# Nanobody edits on elongation factor P

## The starting design and how it sat

The target was elongation factor P from Erythrobacteraceae, possibly a single domain of it. This protein helps ribosomes through runs of prolines. The binder was a nanobody of 124 residues. All structures here were modelled, and whether an edit helped, hurt or did nothing was likewise computed, not measured. Numbering is sequential along each chain shown.

Target sequence: MGKSIASRFDHIDIEKSTLRAVIINDDELTLEMDFCLEPQHPDYEEPGEDEECCWHPGLLKFAGISKLQLDRRETDKDGIQRRFAIQKFNIEGTKFDMECEWGDIHLAARSIRVLTE

Starting nanobody: QVQLVESVGGLVQPGDSLRLSCAASGPTSSIVAVAWFRQVPGKEREFVSHILSDGSTRYADSVEGRFTISRDSAKRTVYLQMNTLAPEDTAAYYCAAASGLDVFLPGPGDYDSWGQGTLVTVSS

The two are predicted to dock like this:
């Protein structure tokens, strides 16, 4: 079973989740996500036969951001792909690093919120 | 291709209200932001308001408290309710949509679909 950092984010496995969009609005960055829920999450339902995860739409919101770096990958930039698998997500103090099929996202932030509703 | 059609604007008196609508068609599921901009001839387009896919809204200082942006997802339509209109609100109003995978707001640069514009005139 793949391990996640879900215990740090209300039982959500960010590293199995997918990214749909990156929205920058002043000093706030919002990631539109399809979260992969862990069984301990209150909205968890057993995934269907063809699903690896219990998917749930939601947002990662970073507030008070600085040092933002968006390193878009050159693959399939013609806009067919709409969901980008997360490959790695690291937190070191106020520093956040995410690697995904979309590309890499690096920032510092005063806070992070997970919104599932 | 996303297409945007604004409602007909109008000629109103100071203090009146007017509601604009922006109907979207095409591949609208990719839209992450819809905004209103306005332009007086000879000047740059000015941000008025936006509504993001998560429902959050933002207003220019000049219209905050008087204008309200809202969305009816079933009708694929965004509205701008303009209250307490003043002569300085006279402009062509444009609806715009951003559907990029990464967008920097509130500036107009990442809006990739635009309506034709609709004139709102507030008599002086």
């Amino acid at each position: 079973m793949g391990k996640s950092i879900a215990s740090r984010f209300d039982h959500i496995d960010i590293e199995k989740s997918t990214l749909r969009a990156v929205i920058i609005n002043d000093d706030e960055l919002t990631l539109e996500m399809d979260f992969c829920l862990e069984p301990q999450h209150p909205d968890y339902e057993e995934p269907g036969e063809d699903e690896e995860c219990c998917w749930h739409p939601g947002l990662l919101k970073f507030a008070g951001i600085s040092k933002l770096q968006l390193d878009r990958r050159e693959t399939d930039k013609d806009g067919i792909q709409r969901r980008f698998a997360i490959q790695k997500f690291n937190i070191e103090g106020t520093k956040f690093d995410m690697e995904c099929e979309w590309g890499d996202i690096h920032l510092a932030a005063r806070s992070i919120r997970v919104l599932t509703e | 291709q996303v297409q945007l059609v604004e409602s007909v604007g109008g000629l109103v008196q100071p203090g009146d209200s007017l509601r604009l609508s922006c109907a979207a068609s095409g591949p609208t599921s990719s839209i992450v932001a819809v905004a209103w901009f306005r332009q007086v001839p000879g000047k740059e387009r000015e941000f008025v308001s936006h509504i993001l896919s998560d429902g959050s809204t933002r207003y220019a200082d000049s219209v905050e408290g008087r204008f309200t942006i809202s969305r009816d997802s079933a009708k694929r339509t965004v509205y701008l309710q303009m209250n307490t209109l003043a002569p300085e609100d006279t402009a062509a109003y444009y609806c715009a949509a951003a559907s990029g995978l990464d967008v920097f707001l509130p500036g107009p640069g990442d809006y990739d679909s635009w309506g034709q514009g609709t004139l709102v005139t507030v008599s002086s």

In the model, the nanobody's CDR3 lay along a target strand. The backbones of L101, V103 and L105 hydrogen-bonded with the backbones of target V22 and I24, while F104 sat against target I24 and L70. L101 touched target R72 and F84, and D102 formed a salt bridge with R72 beside target W102. From CDR1, V32 covered target I23. CDR2 supplied the polar contacts: S53 hydrogen-bonded to target E32, D54 paired with target K61 and touched L59, and R58 bonded to target N25 and D26.

## The mutants

### L101E + F104Y

Predicted affinity fell sharply for this mutant, so the starting design remained the template. L101 had rested on target R72 and F84, and F104 on target I24 and L70. No reliable placement was modelled for either new residue. Glutamate's charge probably suited the greasy part of this surface poorly, but the two edits were not separated.

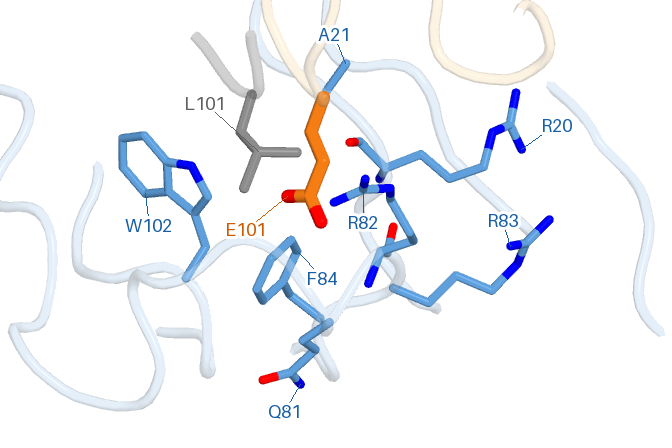
Close-up of L101E laid onto the earlier pose, with the old side chain gray, the new one orange and target residues including R72's neighbors R82, F84 and W102 in blue. Each close-up shows one of several predicted models, with close polar atoms joined by dashes; the text goes by what most predictions agree on, which may be fewer bonds.

### D102L + L105T

With this pair, predicted affinity rose, and the mutant became the template. D102 gave up its salt bridge with target R72, and L102 rested on target V22 and L70 instead. T105 kept the backbone bond to target I24 and gained contact with N25. Nearby, L101 moved from target R72 to W102, and V103 lost its contact with I23. Added nonpolar contact from L102 may have repaid the lost charge pair, though the share owed to each edit is unknown.

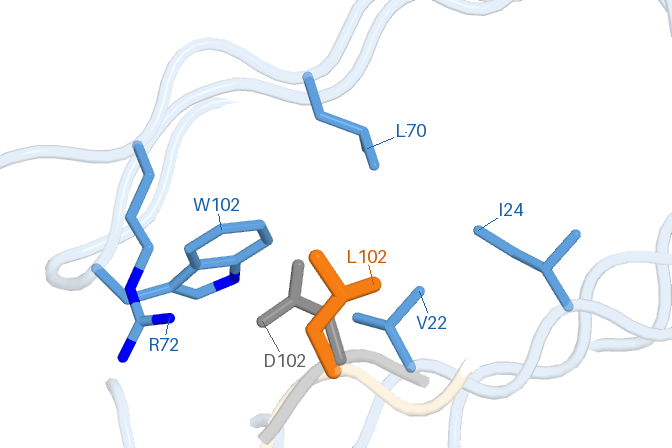
Close-up of D102L with target V22, L70, R72 and W102.

### R58W + L101I

This mutant's predicted affinity dropped steeply, and the template stayed put. R58 had hydrogen-bonded to target N25 and paired with D26; L101 had touched target F84 and W102. Neither replacement could be placed with confidence. Tryptophan has no positive charge to offer D26, a likely cost, whereas isoleucine is still nonpolar. The pair leaves their separate effects open.

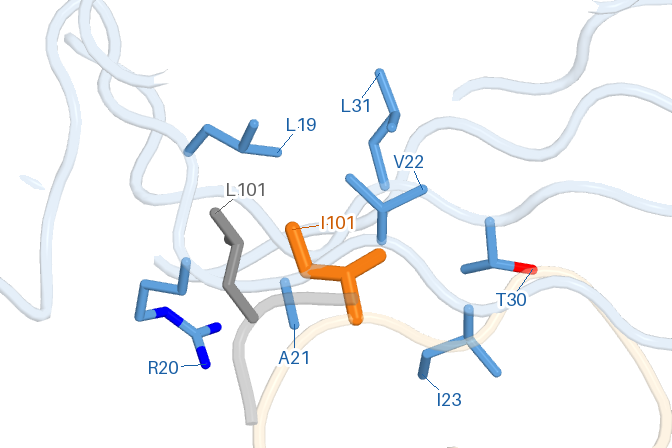
Close-up of L101I laid onto the earlier pose, with target A21, V22 and I23 among the residues drawn.

### D54F + L101Y

Here too predicted affinity fell by a large margin, and the template was kept. D54 had paired with target K61 while touching L59, and L101 had covered target F84 and W102. The modelled pose was too uncertain to show what replaced those contacts. Phenylalanine cannot form a salt bridge with K61, which may account for part of the loss; the tyrosine's part is unresolved.

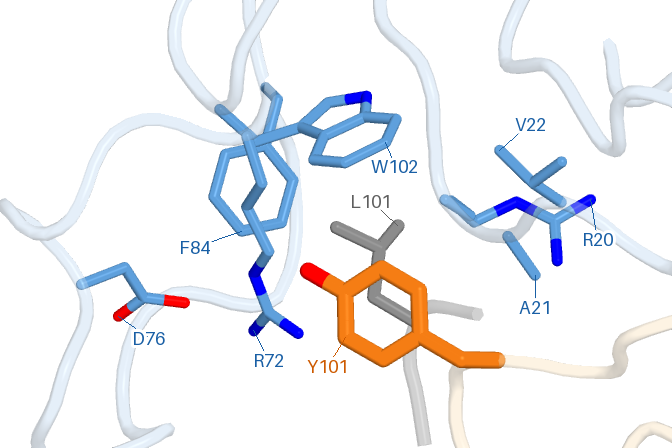
Close-up of L101Y laid onto the earlier pose, with target V22, R72, F84 and W102 among the residues drawn.

### V32Q + L52A

A large fall in predicted affinity followed these edits, which were not carried forward. V32 had covered target I23, and L52 had made only slight contact with I23 and N25. The new side chains had no dependable position. Both edits reduced nonpolar character near I23, one by adding polarity and the other by shrinking the side chain, so weaker burial is a plausible reason.

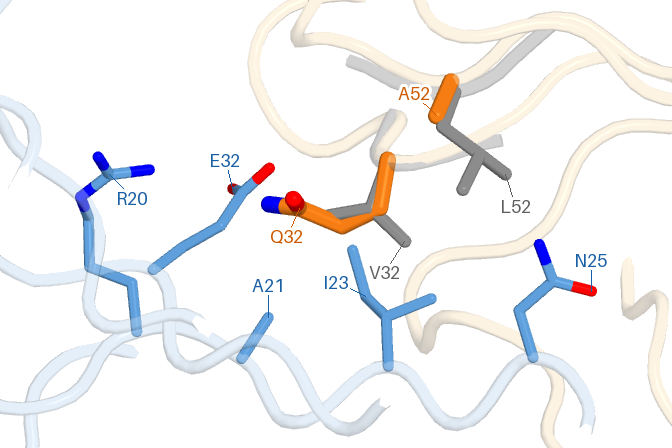
Close-up of V32Q and L52A laid onto the earlier pose, with target I23, N25 and E32 among the residues drawn.

### S53K + D54W

Predicted affinity fell heavily, leaving the template as it was. S53 had hydrogen-bonded to target E32, and D54 had held K61. The model did not settle on where K53 and W54 would go. Lysine's charge is opposite to E32's, so charge alone does not explain the result. Both new side chains are much larger than the old ones, and crowding may have contributed.

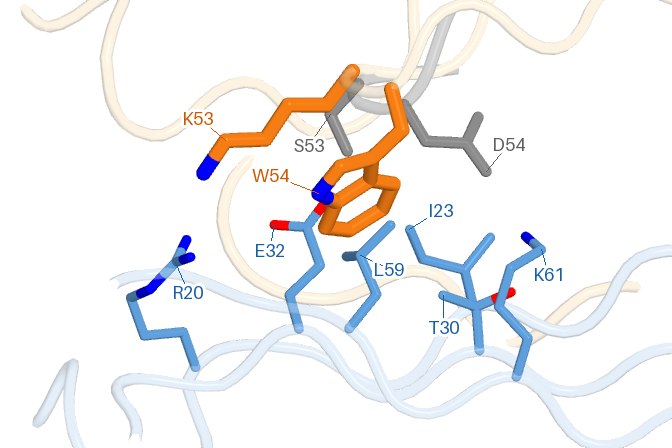
Close-up of S53K and D54W laid onto the earlier pose, with target E32, L59 and K61 among the residues drawn.

### D54N + F104Y

This mutant also suffered a large drop in predicted affinity, and the template did not change. Asparagine is close to aspartate in size but neutral, so it could not keep the salt bridge with target K61. F104 had rested on target I24 and L70, and tyrosine adds a polar hydroxyl there. Either change might have mattered; with no trustworthy pose, they cannot be told apart.

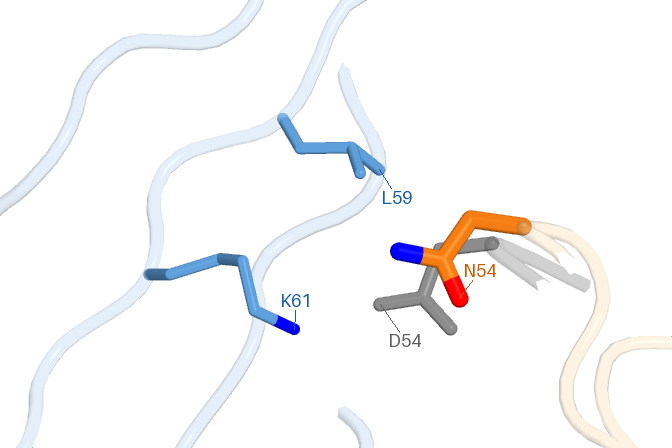
Close-up of D54N laid onto the earlier pose, with target L59 and K61.

### V32I

Predicted affinity fell, though less drastically, and V32 was retained. This edit was made alone. I32 still touched target I23 and added contact with A21, so the listed contacts do not explain the decline. The extra carbon may have fitted less comfortably, but that is only a guess.

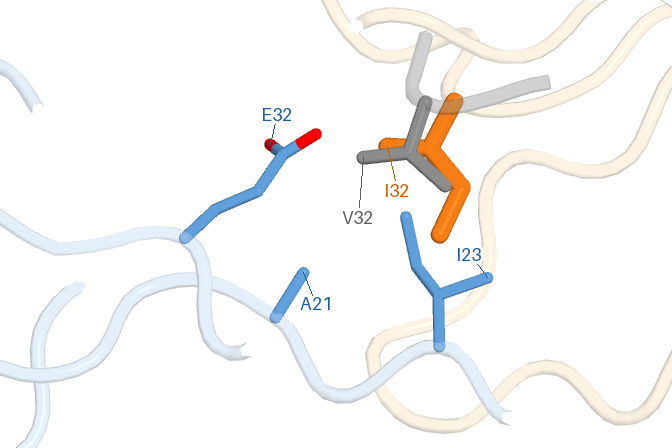
Close-up of V32I with target A21, I23 and E32.

### L102V

Predicted affinity rose with this single edit, which gave a new template. L102 had touched target V22 and L70; the shorter V102 kept V22 and exchanged L70 for W102. Nearby, F104 gained contact with target L68. A smaller nonpolar side chain apparently suited this spot better, perhaps by letting its neighbor settle more closely.

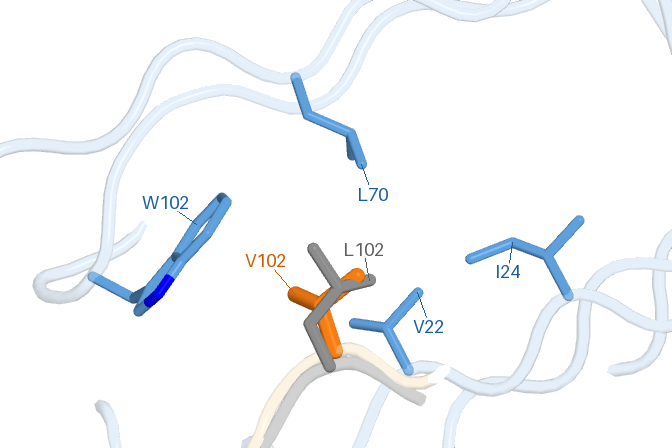
Close-up of L102V with target V22, I24, L70 and W102.

### L101K + T105L

For this mutant, predicted affinity plunged, and the template was unchanged. L101 had sat against target A21, F84 and W102, and T105 had touched N25 while its backbone bonded to I24. Neither new residue had a confident position. Lysine's charge was probably a poor match for the nonpolar surroundings of position 101, while the effect of T105L could not be isolated.

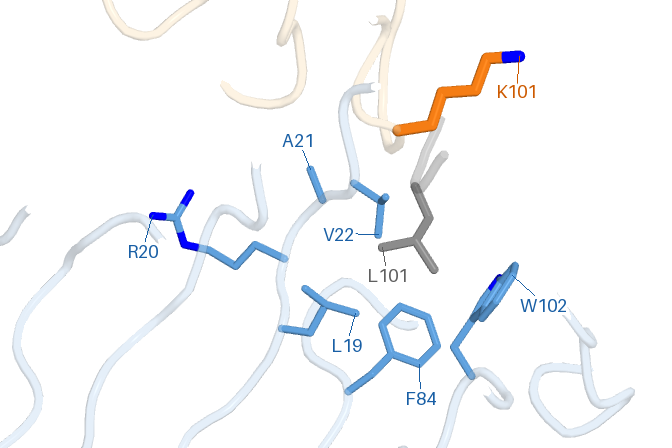
Close-up of L101K laid onto the earlier pose, with target A21, V22, F84 and W102 among the residues drawn.

### V32F + F104H

Predicted affinity held about level, and the template was not replaced. F32 reached target R20, A21, I23 and E32, more than V32 had touched. H104, in contrast, kept I24 but lost L68 and L70, and V102 shifted from target V22 to L70. Gains from the larger aromatic ring may have offset losses from the more polar histidine, although the pair cannot prove it.

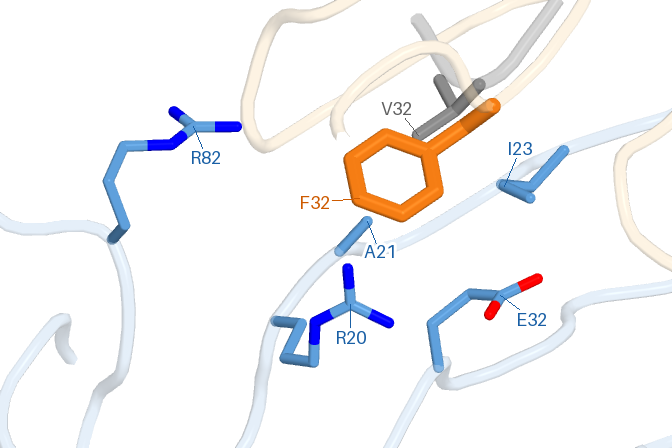
Close-up of V32F with target R20, A21, I23, E32 and R82.

### L101V + F104W

Together these edits raised predicted affinity, and the mutant became the template. V101 kept its backbone bond with target V22 and its contacts with F84 and W102, losing only A21. W104 stayed on target I24 and L68 but left L70. The contact list grew no longer, so it does not explain the gain; tryptophan's broad aromatic surface may have helped.

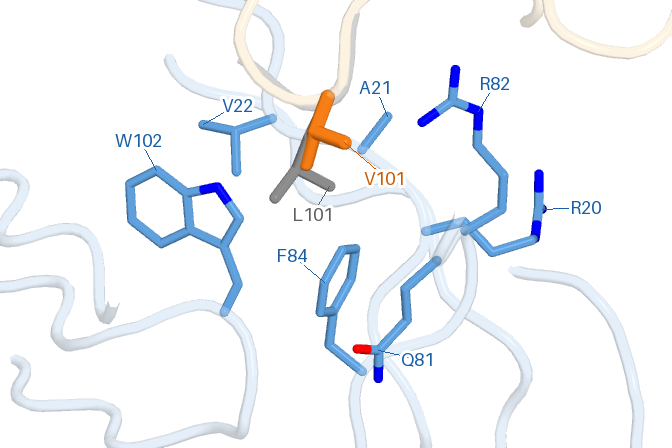
Close-up of L101V with target A21, V22, F84 and W102 among the residues drawn.

### V103I + W104I

Predicted affinity fell far below that of the template, which was kept. V103 had bonded through its backbone to target V22 and I24, and W104 had covered I24 and L68. No firm placement emerged for the two isoleucines. Both are nonpolar, so polarity is not the issue; loss of the aromatic ring at 104 is one possible cause.

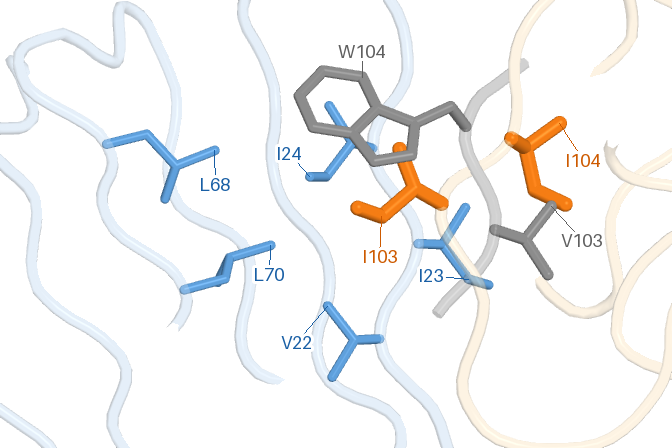
Close-up of V103I and W104I with target V22, I23, I24, L68 and L70.

### D54I

Made alone, this edit brought a large fall in predicted affinity, and D54 stayed in the template. I54 touched target P57, G58 and L59, but the salt bridge with K61 was gone. Binder R58 switched from target N25 and D26 to E28, and V32 lost I23. The added nonpolar contact evidently did not compensate, probably because isoleucine cannot answer K61's charge.

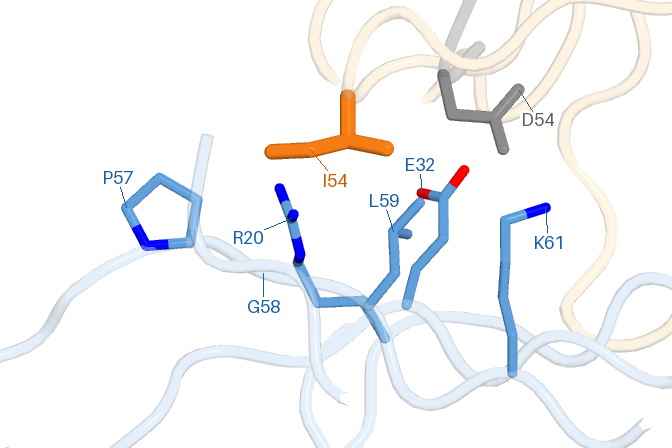
Close-up of D54I with target E32, P57, L59 and K61 among the residues drawn.

### D54Y + V103T

Predicted affinity again fell steeply, and neither edit was kept. D54 had paired with target K61, and V103 had bonded through its backbone to V22 and I24. The new arrangement was not modelled with confidence. Tyrosine lacks aspartate's negative charge, a likely handicap beside K61, but threonine's contribution remains unknown.

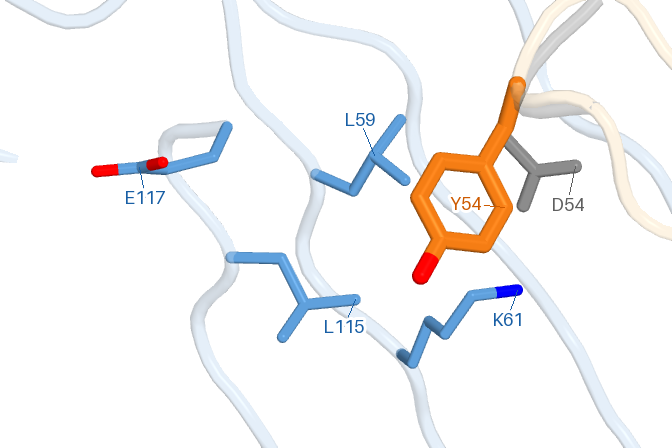
Close-up of D54Y laid onto the earlier pose, with target L59, K61, L115 and E117.

### S53R

This lone edit caused a large fall in predicted affinity, so S53 remained. The serine had hydrogen-bonded to target E32, whereas R53 had no confident placement. Arginine's positive charge might have been expected to suit E32, so its much greater size is the likelier problem.

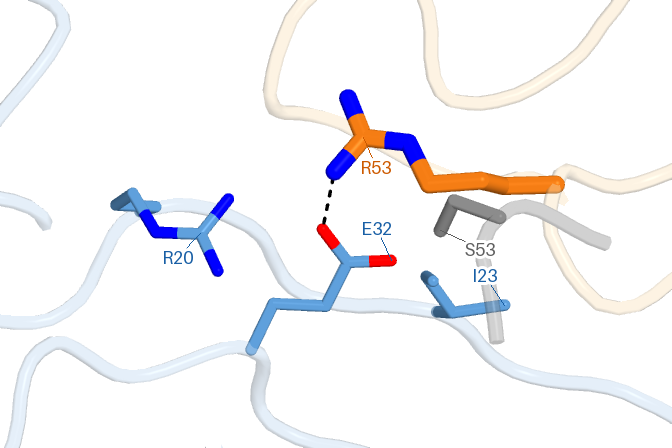
Close-up of S53R with target R20, I23 and E32.

## The final design

The best design was the L101V + F104W mutant, which also carried V102 and T105 from earlier rounds. Its predicted affinity was far above that of the starting nanobody, and its modelled interface was confident.

Final nanobody: QVQLVESVGGLVQPGDSLRLSCAASGPTSSIVAVAWFRQVPGKEREFVSHILSDGSTRYADSVEGRFTISRDSAKRTVYLQMNTLAPEDTAAYYCAAASGVVVWTPGPGDYDSWGQGTLVTVSS

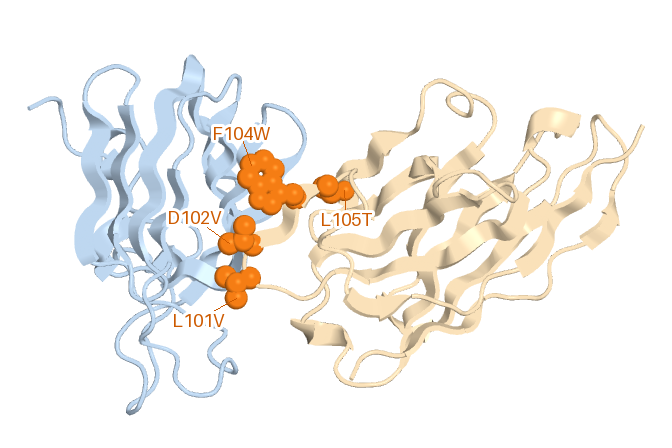
The whole final complex, with the target pale blue, the binder pale orange and the side chains that differ from the start shown as orange spheres.

## What this target wants from a binder

The predictions favor a nonpolar CDR3 laid along the target strand at V22 and I24, with its backbone bonds intact. Position 102 has the clearest support: valine was preferred to leucine when tested alone. At 101, valine worked alongside W104, while mutants with glutamate, lysine, tyrosine or isoleucine there all fell, each with a second edit. At 104, a broad aromatic looks suitable; tyrosine and isoleucine appeared only in losing pairs, and histidine in a neutral one. Threonine at 105 came in with a winning pair, so its own value is uncertain. V103 is best left alone, though neither replacement was tested singly.

In CDR2, the predictions favor aspartate at 54, facing target K61. Every substitute lost, including isoleucine on its own. Serine at 53 should stay small beside target E32, as arginine alone was costly. R58 is worth keeping for target N25 and D26, on thinner evidence. In CDR1, a nonpolar residue at 32 should cover target I23: valine beat isoleucine, and phenylalanine was tolerated alongside F104H.

The main things to avoid are charge at position 101, loss of the negative charge at 54, and bulk at 53.